The target is integrase from Pseudomonadaceae.

Target sequence: MLTRELNHKIHLYKSRGGKTSRKRAARRMLEFVEWCNCDAHQTGKKHVHKFFEAKEFAPSTARDYWYAIKMLWELMDRVGEPPKPERMKAYD

Starting antibody Fv, numbered sequentially along each chain: VH: EVKLVESGGDLVKPGGSLKLSCAASGFTFSDDWMSWVRQTPDKRLEWVATINESGIDKYYPDSVKGRFTISRDNAKNTLYLQMSSLKSEDTAMYYCARNDIDLYYAMDYWGQGTTVTVSS VL: DIELTQSPSSLTVTAGEKVTMSCKSSQSLYSSFMKKNLLTWYQQKPGQPPKLLIYWASTRYSGVPDRFTGSGSGRDFTLTISSVQAEDLAVYYCQNTLGDTDTFGAGTKLELK

Modelled complex:
């Protein structure tokens, strides 16, 4: 679930610059929040771990979702980064 | 060229229901968030509801939550406010307003308003 | 909820005078995301809907005369009219758009002698 303030920020984020990458990132943010089935501000490291465990994405897809969740954390004014899934590191 | 026209205001008894409409023109309605704001007889302004561009997400203050429903029909460029369980404190002039994304949702255009009177 | 306190409730002045009115917020209205203070001023003339005057505390909306100046930051904001004209007779409202609710001040009524 999205508070009005966070939804304002996501709407502005995906609308700026005309970039399809921002629209895709916003879609992934919303997918993560829907999967958690709670208010976005109540999602934390445990939800991120469980999301990646359940989804079992290929490494490049895991990286895309991780960056989307990282941006979602920034829009929520969080300090630090979400935990990185192990499969994402295959491209390091 | 932006134009917002409210309609549907009426005199109703407490406990009654009423549906307001706002016809929009002169902009891409489906791109913008919209709000209802009311002005009570003492001239105070009170935010009543906000709806996002798709119509999926809706937000209300506690004073109307559960009694009022904001909705939109993007094919008809029309915003709605369904009011139920009306109380005397709901008596007001009701305005629709556009929340401009470029102004970070400031209300840059308002309609002329429609009057709702809730009286025994 | 954020509370906005406007003062004075009314002003009576002579045309050409400088007027200043205050809007004080119970919380900071600074948005780190926008890097702006999300305080908006509206003008409402008798028998008309509110009109947008100033947004982001200090940016004049299109068509607003230079005599209108918004200032302040954080919790304390001021609207100044450098030389009041007859057409400036109105009630002036401040509004916050930070967070999950919109709140309006009670208004400052400007009258001319």
């Amino acid at each position: 679930m999205l508070t009005r303030e966070l939804n304002h920020k996501i709407h502005l984020y995906k609308s700026r610059g005309g970039k399809t990458s921002r629209k895709r990132a916003a879609r992934r943010m919303l997918e993560f929040v829907e999967w958690c089935n709670c208010d976005a501000h109540q999602t934390g490291k445990k939800h991120v771990h469980k999301f990646f465990e359940a989804k079992e994405f290929a490494p490049s897809t895991a990286r895309d979702y991780w960056y989307a969740i990282k941006m979602l954390w920034e829009l929520m004014d969080r300090v630090g980064e979400p935990p990185k899934p192990e499969r994402m590191k295959a491209y390091d | 060229e932006v134009k917002l026209v409210e309609s549907g205001g009426d005199l109703v008894k407490p406990g009654g229901s009423l549906k307001l409409s706002c016809a929009a023109s002169g902009f891409t309605f489906s791109d913008d968030w919209m709000s209802w704001v009311r002005q009570t007889p003492d001239k105070r302004l009170e935010w009543v509801a906000t709806i996002n561009e798709s119509g999926i997400d809706k937000y209300y203050p506690d004073s109307v939550k559960g009694r009022f429903t904001i909705s939109r029909d993007n094919a008809k460029n029309t915003l709605y406010l369904q009011m139920s369980s009306l109380k005397s404190e709901d008596t007001a002039m009701y305005y629709c307003a556009r929340n401009d994304i470029d102004l970070y949702y400031a209300m840059d255009y308002w309609g002329q308003g429609t009057t709702v009177t809730v009286s025994s | 909820d954020i509370e906005l306190t406007q003062s004075p409730s009314s002003l009576t002045v002579t045309a050409g005078e400088k007027v200043t009115m205050s809007c004080k917020s119970s919380q900071s209205l600074y948005s780190s995301f926008m890097k702006k203070n999300l305080l908006t001023w509206y003008q409402q003339k008798p028998g008309q809907p509110p009109k947008l005057l100033i947004y982001w505390a200090s940016t004049r909306y299109s068509g607003v005369p230079d005599r209108f100046t918004g200032s302040g930051s954080g919790r304390d904001f001021t609207l100044t009219i450098s030389s009041v004209q007859a057409e400036d007779l109105a009630v002036y409202y401040c509004q916050n758009t930070l967070g999950d609710t919109d709140t309006f001040g009670a208004g400052t009524k400007l009258e001319l002698k």

All structures, gains, losses and neutral effects here are computed, not measured.

What follows from heavy-chain Ala106Pro/light-chain Phe33Tyr? In the starting design, our first reference, the alanine makes no lasting contact, while the phenylalanine rests against target Lys9, Leu12 and Leu75.

Prediction: A large gain, and this variant becomes the reference. The pose shifts, and the tyrosine lies against target Glu5, His8 and Lys9, hydrogen-bonding to His8. Its hydroxyl may suit this polar helix face, though the proline, also without lasting contact, could contribute by shaping its loop.

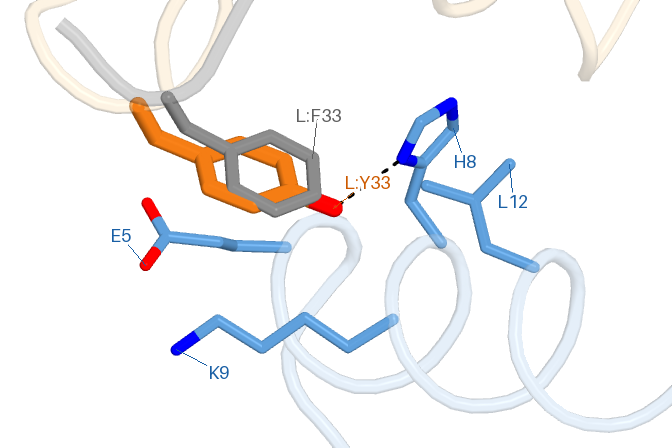
Light-chain Phe33Tyr (old side chain gray, overlaid on the new pose; new side chain orange) with target Glu5, His8, Lys9 and Leu12 (blue). Here and below, any dashes link polar atoms that lie close in one sampled model; the text counts only contacts that most of the models share.

How does heavy-chain Asp102Glu/light-chain Asp100Leu fare? The first aspartate hydrogen-bonds to target His11; the second touches target Thr3 and bonds to the Arg4 backbone.

Prediction: Binding is reduced. The glutamate bonds through its backbone to target His8, while the leucine finds no steady partner. Losing both original hydrogen bonds may be the cause.

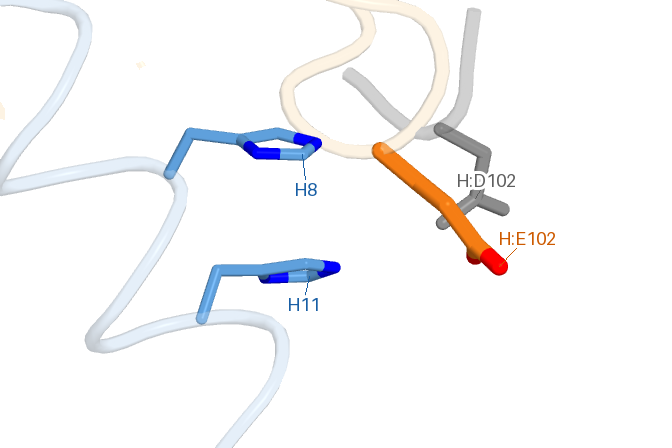
Heavy-chain Asp102Glu with target His8 and His11.

What about heavy-chain Asn52Asp/light-chain Tyr33Trp? The asparagine grazes target Asn7, and the tyrosine contacts target Glu5, His8 and Lys9.

Prediction: The variant is far inferior by the score. No reliable pose emerges, so crowding by tryptophan or an ill-placed charge is only conjecture.

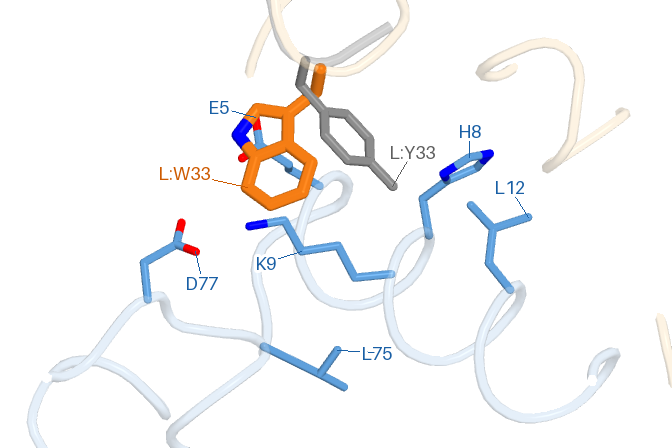
Light-chain Tyr33Trp, overlaid on the reference pose, with target Glu5, His8, Lys9, Leu12, Leu75 and Asp77.

What does heavy-chain Asp57Phe/light-chain Leu98Val do? The aspartate touches target Met1 and Leu2, hydrogen-bonding to the Leu2 backbone and Asn7. The leucine brushes target Arg4.

Prediction: Binding is improved, and both swaps join the reference. The phenylalanine spans target Met1, Leu2, Leu30, Val33 and Glu34, while the valine has no lasting contact. A ring plausibly suits this largely nonpolar patch, but neither swap is tested alone.

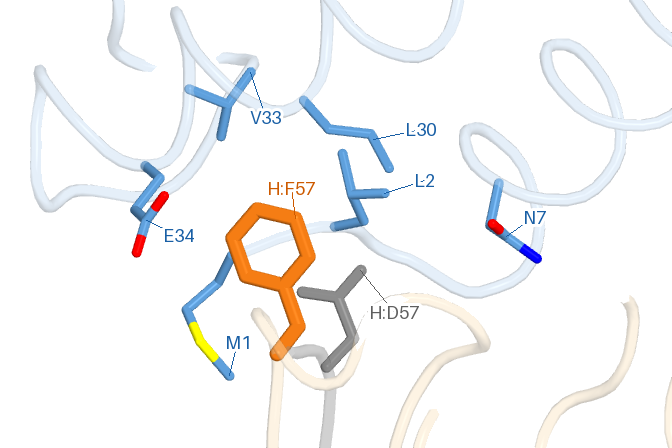
Heavy-chain Asp57Phe with target Met1, Leu2, Asn7, Leu30, Val33 and Glu34.

How does heavy-chain Phe57Ser/Ile101Tyr compare? The phenylalanine covers that patch, and the isoleucine sits against target His8 and His11.

Prediction: A large loss. The serine trades the patch for a hydrogen bond to target Asn7; the tyrosine keeps both histidine contacts and adds a backbone bond to His8. Lost packing, added bulk or both may be responsible.

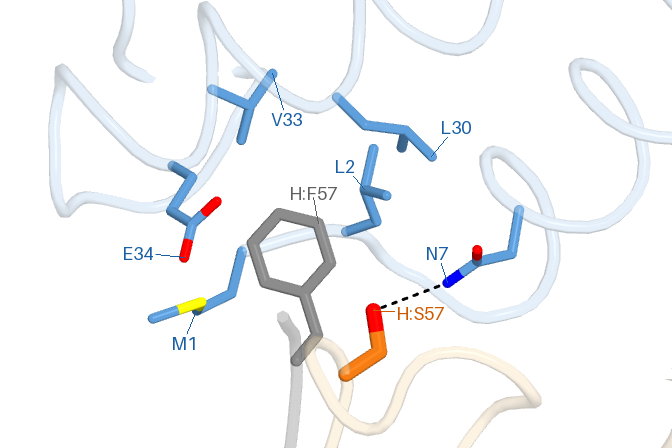
Heavy-chain Phe57Ser with target Met1, Leu2, Asn7, Leu30, Val33 and Glu34.

What if those same residues, on the patch and the histidines, undergo heavy-chain Phe57Lys/Ile101Val?

Prediction: Binding is weaker. The lysine touches target Leu2 and Glu34 and hydrogen-bonds to Asn37, while the valine retains both histidines. Thinner nonpolar coverage may outweigh the new bond.

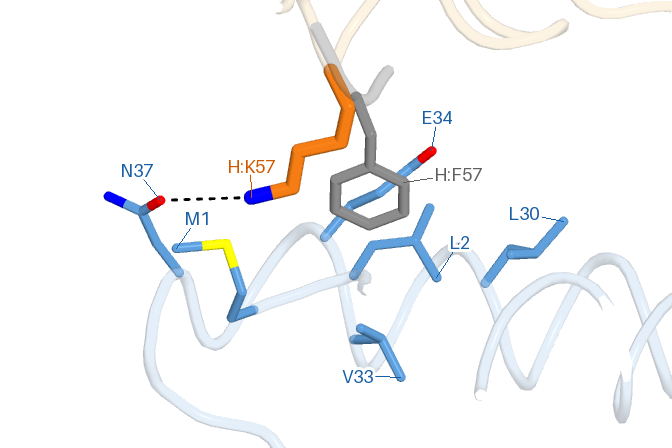
Heavy-chain Phe57Lys with target Met1, Leu2, Leu30, Val33, Glu34 and Asn37.

What comes of heavy-chain Tyr105Phe/light-chain Asp100Ile? The tyrosine lies against target Arg4 and hydrogen-bonds to Asn7 and the Arg4 and His8 backbones. The aspartate contacts target Thr3 and Arg4.

Prediction: The effect is strongly negative. The phenylalanine keeps only the packing against target Arg4, which the isoleucine scarcely reaches. Stripping hydrogen bonds from both positions is the likely cost.

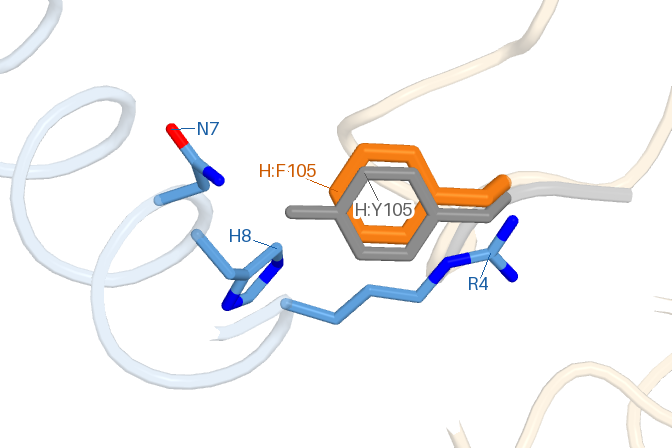
Heavy-chain Tyr105Phe with target Arg4, Asn7 and His8.

And heavy-chain Ile101Gly/Tyr105Asp? Together, the old residues contact target Arg4, Asn7, His8 and His11.

Prediction: Binding is much weaker. The variant cannot be placed with confidence; removing two large side chains may leave too little surface to meet the helix.

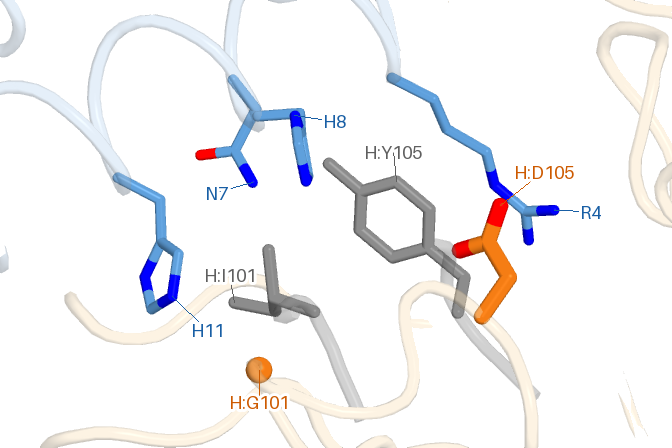
Heavy-chain Ile101Gly/Tyr105Asp, overlaid on the reference pose, with target Arg4, Asn7, His8 and His11.

What happens with light-chain Thr97His/Thr101Glu? Both threonines only skim target Arg4.

Prediction: The variant is inferior by the score. Both new residues bond to Arg4 through their backbones, but heavy-chain Tyr104 loses target Arg4 and heavy-chain Tyr105 loses its bond to target Asn7, possibly a poor exchange.

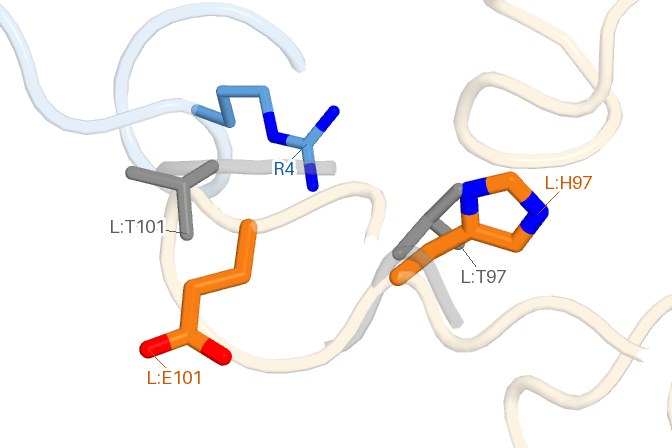
Light-chain Thr97His/Thr101Glu with target Arg4.

Where does heavy-chain Ile101Phe/light-chain Gly99Asp lead? The isoleucine meets target His8 and His11, and the glycine grazes target Arg4.

Prediction: Binding is greatly reduced. The phenylalanine rests on target His11 and bonds through its backbone to His8; the aspartate's backbone bonds to target Arg4. However, heavy-chain Asp102 and light-chain Asp100 lose their hydrogen bonds, suggesting that the added bulk or charge unsettles neighbours.

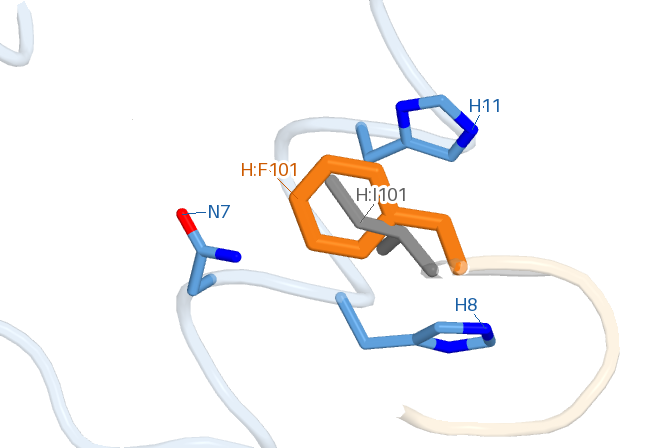
Heavy-chain Ile101Phe with target Asn7, His8 and His11.

What is the effect of heavy-chain Tyr104Gln/light-chain Tyr33Trp? The first tyrosine lies along target Arg4, Glu5 and His8, bonding to the Glu5 backbone. The second meets target Glu5, His8 and Lys9.

Prediction: A large loss, with no dependable pose to explain it. Both variants carrying this tryptophan behave alike, which casts suspicion on it without isolating it.

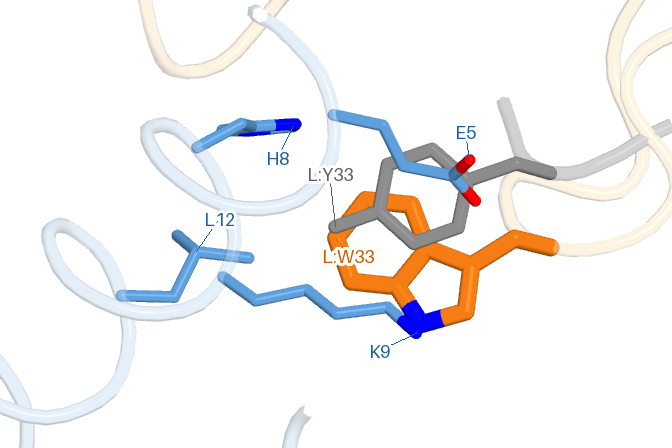
Light-chain Tyr33Trp with target Glu5, His8, Lys9 and Leu12.

How about heavy-chain Ile101Arg/Tyr105Asn? The isoleucine touches target His8 and His11, and the tyrosine bonds to target Arg4, Asn7 and His8.

Prediction: Binding is far weaker. The arginine hydrogen-bonds to both histidines but brings its positive charge near target Lys14, and the asparagine hardly reaches target Arg4. Repulsion and the missing tyrosine bonds may both matter.

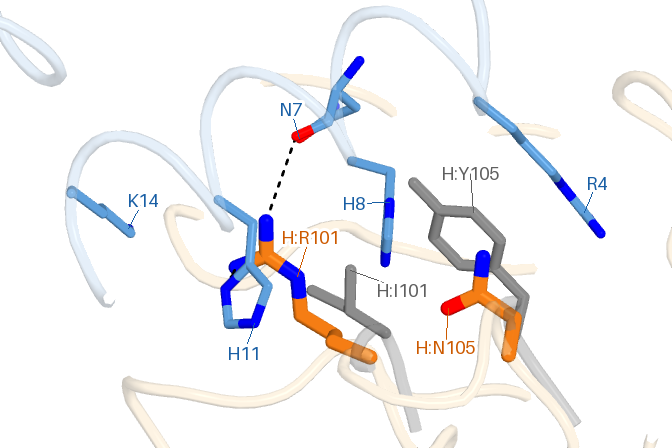
Heavy-chain Ile101Arg/Tyr105Asn with target Arg4, Asn7, His8, His11 and Lys14.

What does heavy-chain Trp33His/light-chain Tyr33Leu bring? The tryptophan touches target Asn7, and the tyrosine contacts target Glu5, His8 and Lys9.

Prediction: The effect is negative. The histidine preserves the Asn7 contact, whereas the leucine retains only Glu5. The lost ring packing and bond to target His8 offer a plausible reason.

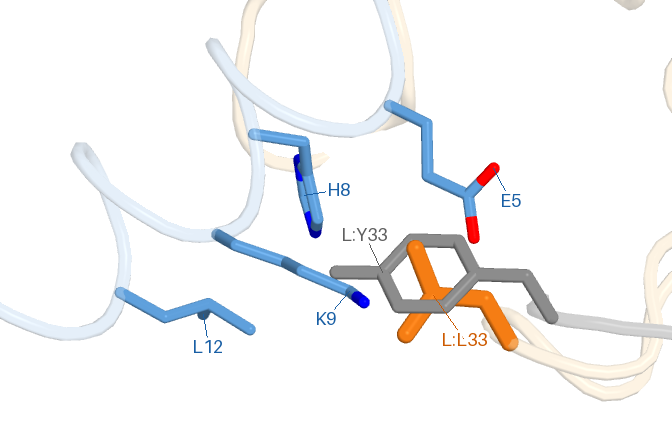
Light-chain Tyr33Leu with target Glu5, His8, Lys9 and Leu12.

How does heavy-chain Tyr59Ala/light-chain Thr101Gly turn out? The tyrosine leans on target Met1 and bonds to the Leu2 backbone, while the threonine brushes target Arg4.

Prediction: It is far inferior by the score. The alanine makes no steady contact, and the glycine remains marginal. Releasing the target's N-terminus probably hurts, though glycine could also loosen its loop.

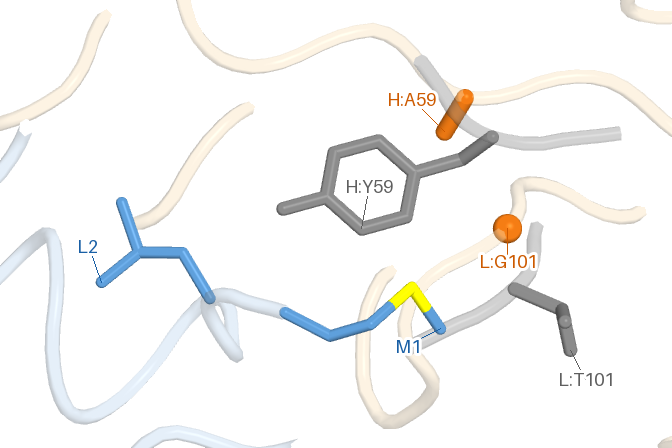
Heavy-chain Tyr59Ala/light-chain Thr101Gly with target Met1 and Leu2.

What results from heavy-chain Phe57Asp/light-chain Tyr33His? The phenylalanine covers the patch around target Leu2 and Leu30, and the tyrosine meets target Glu5, His8 and Lys9.

Prediction: Binding is essentially unchanged, and the reference stays. The histidine reproduces the tyrosine's contacts, including the His8 bond, and the aspartate regains its bonds to target Leu2 and Asn7. These bonds may substitute for nonpolar packing, or the two swaps may offset each other.

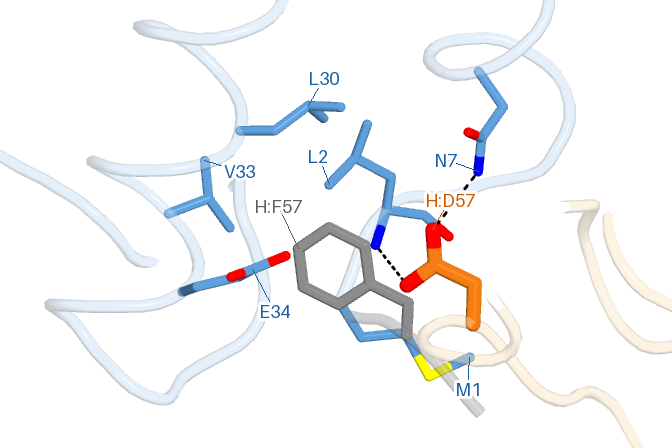
Heavy-chain Phe57Asp with target Met1, Leu2, Asn7, Leu30, Val33 and Glu34.

The best design overall carries heavy-chain Asp57Phe/Ala106Pro and light-chain Phe33Tyr/Leu98Val. It shows a large predicted gain over the start, and its interface is modelled with moderate confidence.

Final sequence: VH: EVKLVESGGDLVKPGGSLKLSCAASGFTFSDDWMSWVRQTPDKRLEWVATINESGIFKYYPDSVKGRFTISRDNAKNTLYLQMSSLKSEDTAMYYCARNDIDLYYPMDYWGQGTTVTVSS VL: DIELTQSPSSLTVTAGEKVTMSCKSSQSLYSSYMKKNLLTWYQQKPGQPPKLLIYWASTRYSGVPDRFTGSGSGRDFTLTISSVQAEDLAVYYCQNTVGDTDTFGAGTKLELK

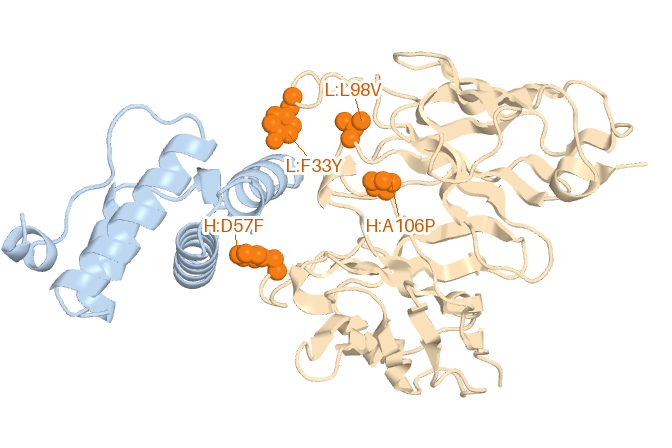
The final complex, with the target pale blue, the binder pale orange and the changed side chains as orange spheres.

The predictions favor a binder that meets the target's N-terminus and first helix with rings that also hydrogen-bond. That means tyrosine at heavy-chain 59, 104 and 105, and tyrosine or perhaps histidine at light-chain 33, facing target His8. Heavy-chain 57 accommodates phenylalanine on the nonpolar patch or aspartate bonding to target Leu2 and Asn7. Heavy-chain 101 appears best served by a medium-sized nonpolar residue, isoleucine, against target His8 and His11.

The favored design also keeps salt bridges from heavy-chain Glu53 to target Lys14 and from light-chain Asp102 to target Arg4, plus the hydrogen bonds of heavy-chain Asp102 and light-chain Asp100.

The predictions argue against removing the heavy-chain tyrosines, and against tryptophan or leucine at light-chain 33, nonpolar residues at light-chain 100, serine or lysine at heavy-chain 57, and aromatics, arginine or glycine at heavy-chain 101. Because every variant pairs two swaps, each single-position preference remains an inference.